# Interface mutations in a minibinder for a DUF2267 protein

The target was the DUF2267 domain-containing protein from Ralstonia pickettii.

Target sequence: MPVPFEYQNPTLQFERFLVAARDYSGLATTNMAWNMVVGVLHAFRARLSVADGIRFAQALPPMVRALFVEDWDPALPQREFGDAQGWLADVRSVRHQHNFSPDNAVAAVAHALRDQVPPGTWDRAMQMLPEAARHYWALD

Starting binder sequence: RRRRREEEEDEEDDFDDDEFNERQFERFIKLVLKTNETIFKLAKHLDPEERKEFLKSYVERFRESLGNSGDFPNSDLRSEVLNEMDEYLREL

Predicted starting complex, target first:
């Protein structure tokens, strides 16, 4: 029996997301991709106001949204966006001894998200965010 | 690859798709309800007028996603889950 995706079989949708992130990044396992995904999502989250963060979260697939909001301490000060080296350092800090995120980690997750999020939904979410936030997810 | 054989996966693993789908859906709903609770708490960081608009839109979209599905594996489970979600959402 075919299974409608986003809410009839969200586990399968999430598994496909992790496989895509693994494949885009070149990582060997979906466990490694999991740590990379959490790192990329949380590094981005740390650079948003809470308001912008929950607006972005609404565009995410359900299980990705859950990872995005997990362990969120809104009392932490918002970080400046900075540059890609700073982003990558933060990505790699998540479970640091078990995080093998490659240099292209942010781009890999961006590709995997675009595979899952309808283009119109993604574009609307990006338009609600500051330019630096759009730059974080830019693929070109 | 020498370690693994392909012998045991030509067939679907377990047979009762309805029971499997029901368990997966229950886990998904628990995750979504927990996530919604987090979102509702974080929404206090919006201005009051913006918070009302955001939460109204969020609730409407969530109910449309779940209430309109019709692909629930079990009608009694569907009723229980929707009732719990409605009670949760009424606390807005």
């Amino acid at each position: 029996m075919p299974v409608p995706f986003e809410y009839q079989n969200p586990t399968l949708q999430f598994e496909r997301f992790l496989v895509a992130a693994r494949d885009y990044s070149g990582l060997a396992t979906t466990n490694m991709a999991w740590n990379m995904v959490v790192g990329v999502l949380h590094a981005f989250r740390a650079r948003l106001s809470v308001a912008d963060g929950i607006r972005f979260a609404q565009a995410l697939p359900p299980m990705v949204r859950a990872l995005f909001v997990e362990d969120w301490d809104p009392a932490l000060p918002q970080r400046e966006f900075g540059d890609a080296q700073g982003w990558l350092a933060d990505v790699r800090s998540v479970r640091h001894q078990h995080n093998f995120s490659p240099d292209n980690a942010v781009a890999a997750v961006a590709h995997a998200l675009r595979d899952q999020v309808p283009p119109g939904t993604w574009d609307r979410a990006m338009q609600m965010l500051p330019e630096a936030a759009r730059h974080y997810w830019a693929l070109d | 690859r020498r370690r693994r054989r392909e012998e045991e996966e030509d067939e679907e693993d377990d047979f009762d798709d309805d029971e499997f789908n029901e368990r997966q859906f229950e886990r998904f709903i628990k995750l979504v309800l927990k996530t919604n609770e987090t979102i509702f708490k974080l929404a206090k960081h919006l201005d009051p007028e913006e918070r009302k608009e955001f939460l109204k839109s969020y609730v409407e979209r969530f109910r449309e996603s779940l209430g309109n599905s019709g692909d629930f594996p079990n009608s009694d489970l569907r009723s229980e889950v929707l009732n719990e979600m409605d009670e949760y959402l009424r606390e807005l």

All structures and binding effects described here were predicted by computation, not measured in experiments.

## Helix 2 and the binder's periphery

In trial 1, the binder mutations F54->I and S57->E were expected to help greatly and became the baseline. On helix 2, phenylalanine had rested against target I54 and Q58, whereas isoleucine met target A51, I54 and R55 in a shifted pose. Glutamate only grazed target Q58 and M128. A smaller, branched side chain may suit this helical surface, although neither mutation was tested alone.

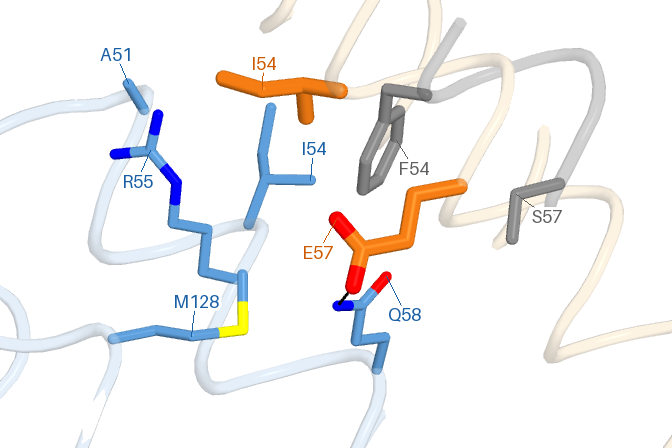
F54->I and S57->E beside target A51, I54, R55, Q58 and M128, with old side chains gray, new ones orange and target residues blue. Here and below, any dashes link polar atoms that lie close in one sampled model; a bond that most other predictions lack is treated as absent in the text.

Trial 2 combined R1->S, E9->L and N68->K, which were expected to make little difference and were not kept. These positions, in the N-terminal loop and helix 2, had no lasting contact with the target before or after.

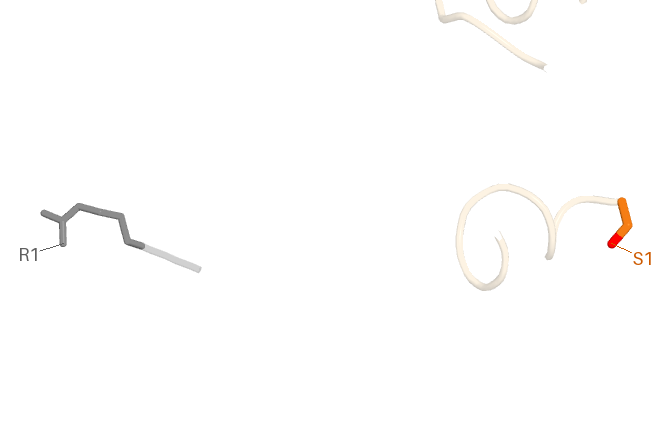
R1->S, with the old binder superimposed on the new pose and no target residue near enough to draw.

R5->Y and H45->A, in trial 3, were expected to be neutral, so the baseline stood. Loop position 5 stayed off the target. On helix 1, alanine lay against target P74 as histidine had, suggesting that this contact did not need the ring.

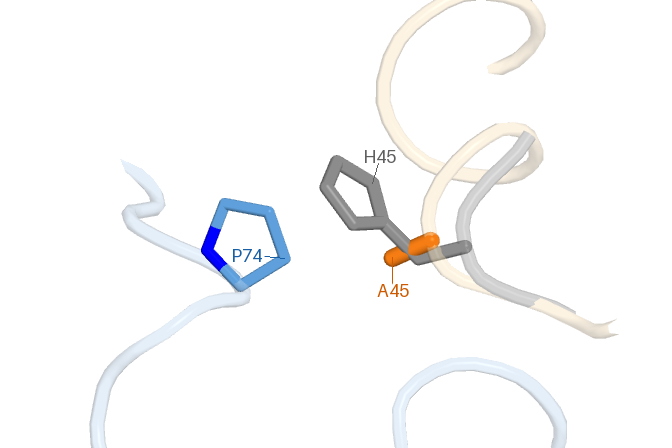
H45->A beside target P74.

For trial 4, R2->Q, R5->Y and S69->F were expected neither to help nor to hurt and were set aside. The loop positions remained uninvolved. On helix 2, phenylalanine reached target P62 where serine had made no stable contact, and the pose moved, but the added packing brought no evident advantage.

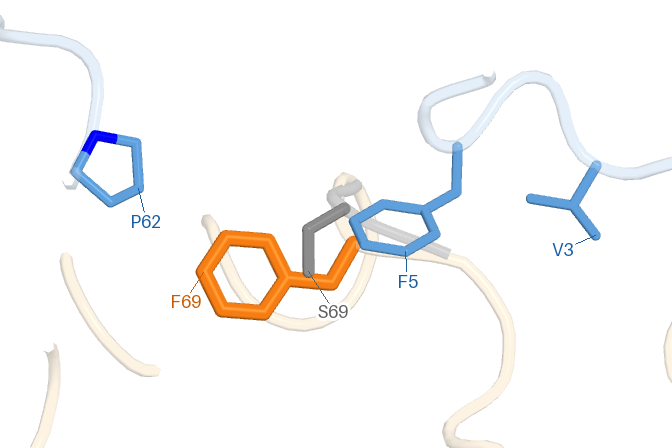
S69->F with target V3, F5 and P62.

Trial 5 introduced R23->Q and E50->T, with little effect expected and no change of baseline. Position 23 stayed outside the interface. On helix 2, glutamate had packed against target A51 and formed a salt bridge with target R55, while threonine merely brushed A51. The bridge may have been dispensable, or offset by binder F25 meeting target Y7 as the pose shifted.

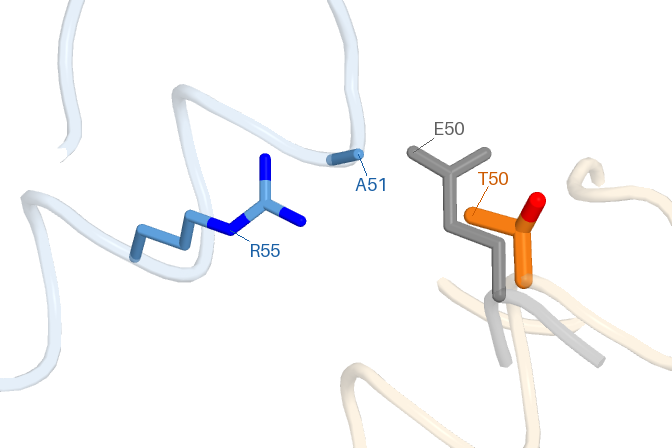
E50->T beside target A51 and R55.

## Helix 1 at the target's W72 and P74 loop

In trial 6, L42->K, E57->Q and S69->G were expected to hurt and were discarded. Lysine kept leucine's contacts with target W72 and P74 and added a hydrogen bond to the W72 backbone. Binder position 57 still skimmed the target, and position 69 stayed clear. The cost of placing a charge among nonpolar rings may have outweighed the new bond, though the lysine was not tested separately.

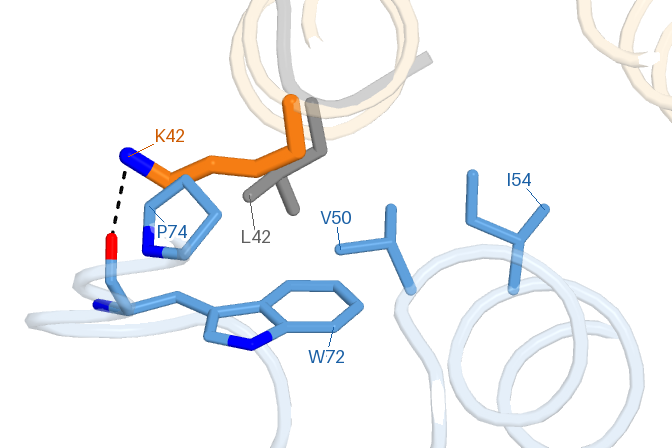
L42->K among target V50, I54, W72 and P74.

No appreciable change was expected from L31->H, L42->V and H45->Y in trial 7, and the baseline was retained. Histidine gave up leucine's packing against target M63 and A66. Valine, however, added target V50 and I54 to the W72 and P74 contacts, and tyrosine extended from target P74 to A75. Losses and gains along helix 1 may have cancelled.

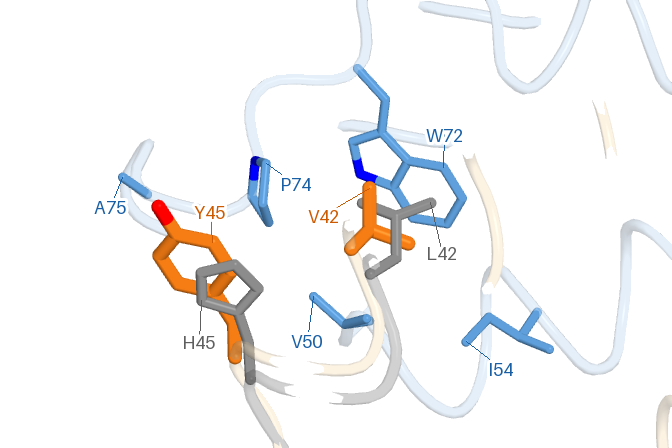
L42->V and H45->Y with target V50, I54, W72, P74 and A75.

## Helix 2 opposite target I54

Trial 8 paired I54->W with E57->S, which were expected to hurt severely and were rejected. Tryptophan kept the contact with target I54 but exchanged target A51 and R55 for packing and a hydrogen bond at Q58, which serine only grazed. The pose shifted, parting binder H45 from target P74 and binder L46 from target V50. The large ring may have displaced the binder, although losing the glutamate could also have mattered.

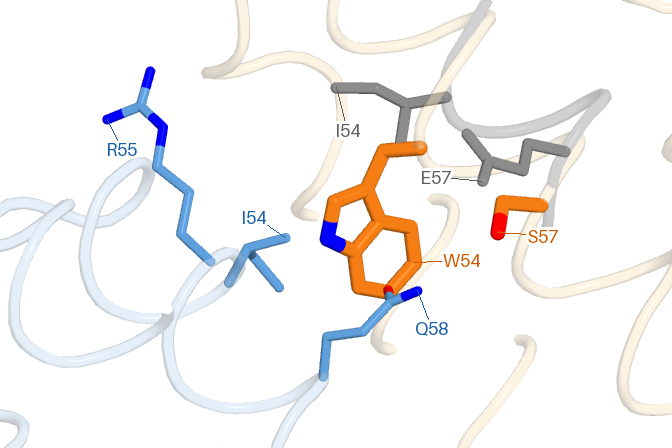
I54->W and E57->S near target I54, R55 and Q58, with the old binder superimposed on the new pose.

R2->Q, R5->Y and I54->V, in trial 9, were expected to help and were carried forward. Valine retained isoleucine's contacts with target A51 and I54 but no longer reached R55. The loop mutations made no stable contacts and had been part of a neutral combination in trial 4. This pointed to a better fit of the compact valine, without isolating it.

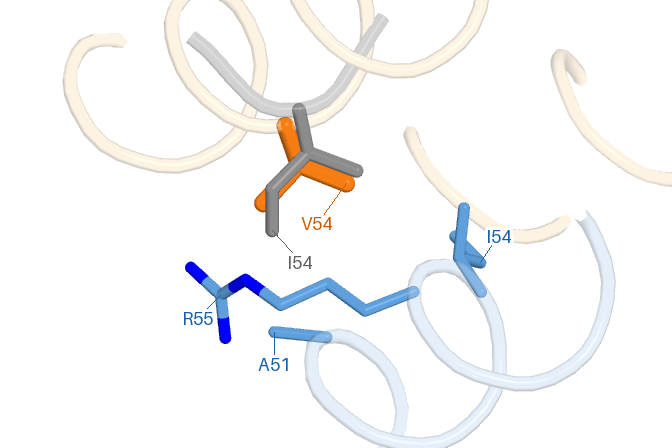
I54->V beside target A51, I54 and R55.

## Both helices around target P62 and neighboring surfaces

In trial 10, R27->K, F28->I and S65->D were expected to hurt and were dropped. On helix 1, phenylalanine had covered target P62 and M63, whereas isoleucine met target P10 instead. Position 27 remained free, and position 65 still brushed target Q58. Binder Y58 gained a hydrogen bond to target R65, while binder R61 left target R124. Loss of aromatic packing was one plausible cause.

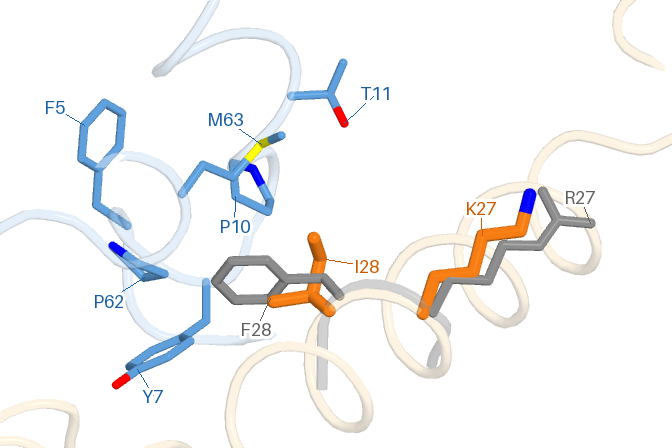
F28->I and R27->K with target F5, Y7, P10, T11, P62 and M63.

Trial 11 tested R27->H, H45->A and F62->V, which were expected to leave binding much as it was and were not adopted. Position 27 made no lasting contact, alanine loosened the contact with target P74, and position 62 stayed at the fringe of target R65. Binder Y58 settled against target R65 in a shifted pose, perhaps compensating.

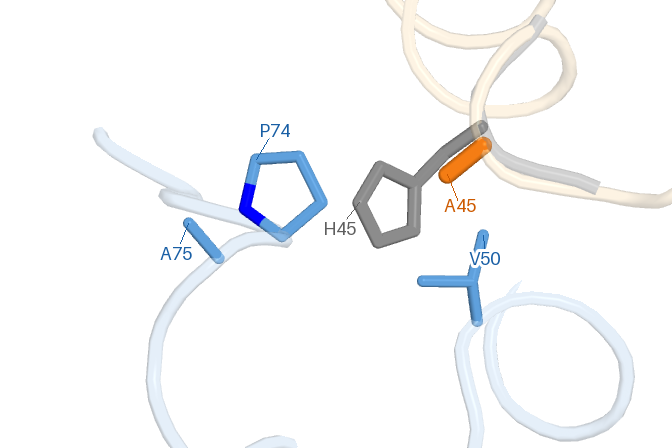
H45->A near target V50, P74 and A75.

Together, A43->V, S69->F and D71->P in trial 12 were expected to help, and they entered the baseline. Phenylalanine gained packing against target P62, valine only skimmed target I54 as alanine had, and loop position 71 stayed off the target. Binder Y58 gained contact with target R65, while binder E50 and V54 lost target A51. The same ring contact had given no net gain in trial 4, so any benefit may have depended on context, such as a loop stiffened by proline.

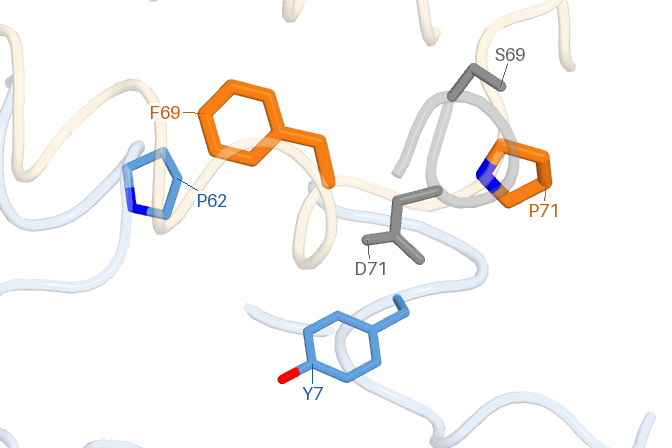
S69->F and D71->P near target Y7 and P62, with the old binder superimposed on the new pose.

Trial 13 brought I39->V, V59->A and E80->P, which were expected to hurt and were not retained. On helix 1, valine still met target I54, and the other two positions lay outside the interface. Binder E57 even gained packing against target Q58, so the contacts did not explain the result. Proline may have disrupted helix 3.

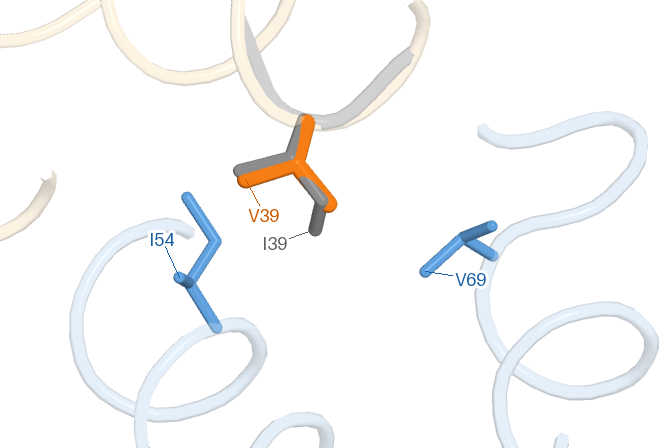
I39->V beside target I54 and V69.

In trial 14, N21->A, E26->K and N68->K were expected to have little effect, leaving the baseline in place. The helix 1 positions did not engage the target. Lysine 68 came within grazing distance of target Q8 and P118, and binder Y58 lost contact with target I54, with no evident net consequence.

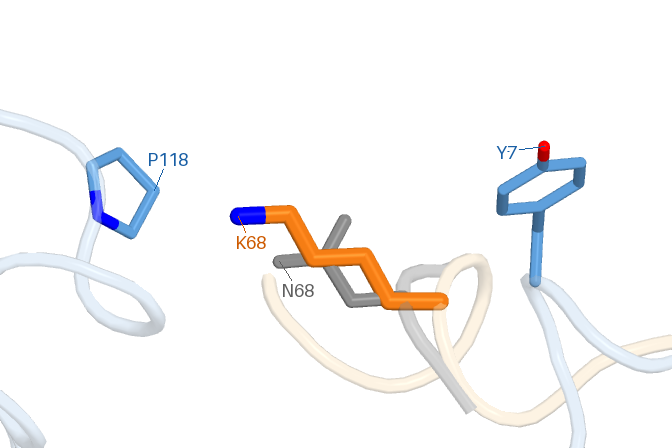
N68->K near target Y7 and P118.

## The V50 to P74 patch and target Q58

The trial 15 mutations, F28->Y, L42->F and N68->Y, were expected to hurt and were left out. Position 28 kept target P10, P62 and M63, position 42 kept target W72 and P74, and tyrosine 68 gained target P118. These contacts gave no clear explanation. A partly buried hydroxyl at 28 or excess bulk at 42 could have carried a cost.

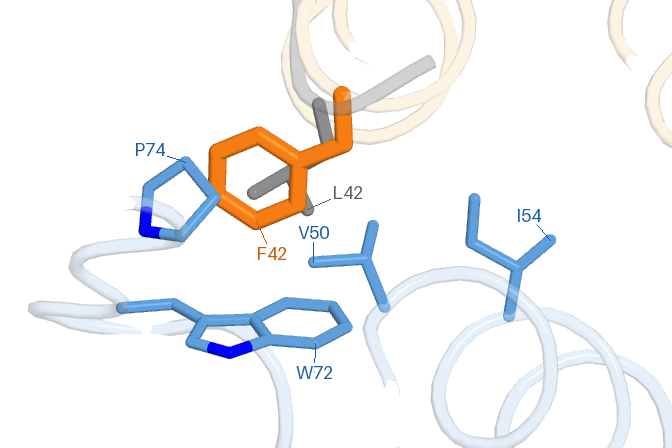
L42->F among target V50, I54, W72 and P74.

In trial 16, L31->V, L42->F and L46->F were expected to hurt greatly, and the baseline was kept. Valine scarcely reached target M63 and A66, where leucine had packed. Phenylalanine 42 added target V50, and phenylalanine 46, in the loop after helix 1, added target I54. Meanwhile, binder H45 lost target P74 and binder Y58 lost target I54. The neighboring rings may have crowded this patch, compounding the looser fit at 31.

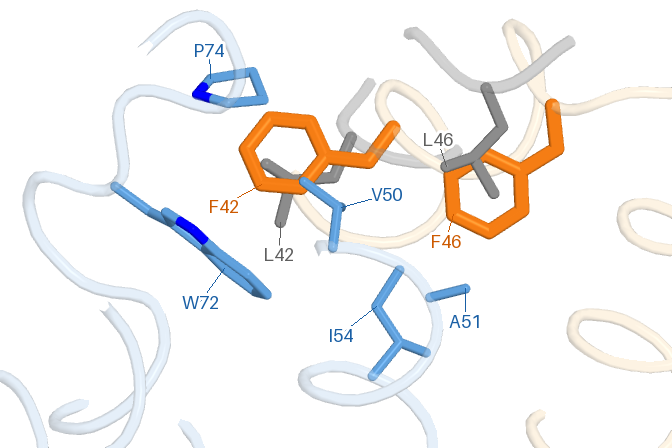
L42->F and L46->F with target V50, A51, I54, W72 and P74.

Essentially no change was expected from R1->S and R61->T in trial 17, and neither was kept. The terminus stayed free. On helix 2, threonine lay against target Q58 as arginine had, suggesting that this contact required neither length nor charge.

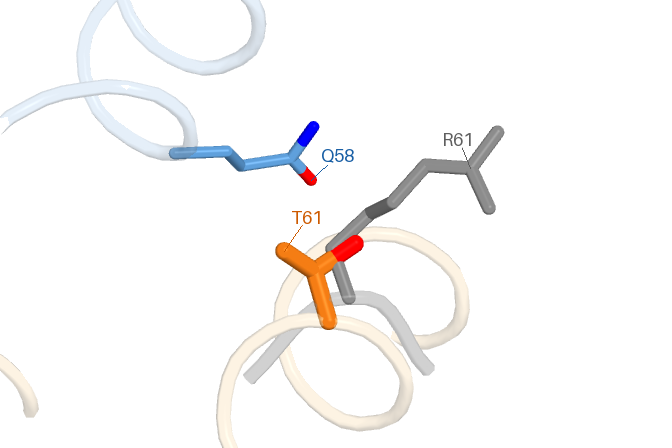
R61->T beside target Q58.

## The interface as a whole

The best design came from trial 12 and carried R2->Q, R5->Y, A43->V, F54->V, S57->E, S69->F and D71->P. Together these were expected to help greatly relative to the start, and the interface was predicted with confidence.

Final binder sequence: RQRRYEEEEDEEDDFDDDEFNERQFERFIKLVLKTNETIFKLVKHLDPEERKEVLKEYVERFRESLGNFGPFPNSDLRSEVLNEMDEYLREL

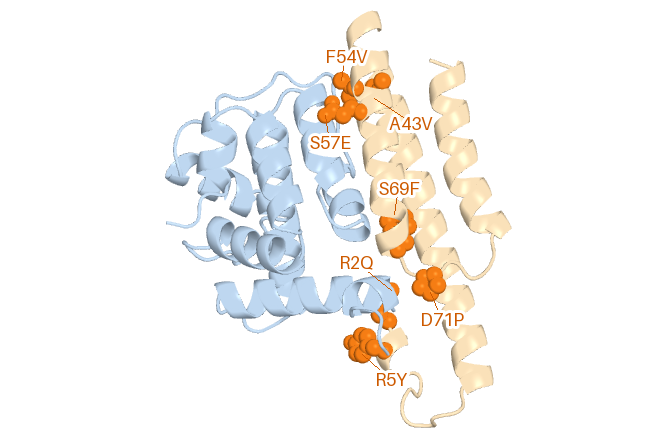
The final complex, with the target pale blue, the binder pale orange and side chains that differ from the start shown as orange spheres.

The predictions favored a largely nonpolar face formed by two helices. On helix 1, binder F28 supplied an aromatic ring for target P10, P62 and M63, and binder L31 met target M63 and A66. Binder T35 and T38, never varied, rested against target R65 and V69. Medium-sized aliphatic side chains appeared suitable at binder position 39 against target I54, at 42 against target W72 and P74, and at 46 against target V50 and A51.

On helix 2, the favored combination had a small branched residue at 54 against target I54, glutamate at 57 forming a salt bridge with target R55, tyrosine at 58 across target I54, Q58 and R65, and phenylalanine at 69 on target P62. Binder positions 45, 50 and 61 tolerated smaller residues.

The predictions disfavored designs with large rings at binder positions 42, 46 or 54, lysine at 42, isoleucine or tyrosine at 28, or proline within helix 3, although each was assessed alongside other differences. Overall, they appeared to favor side chains sized to the target's surface over bulkier ones that merely added contacts.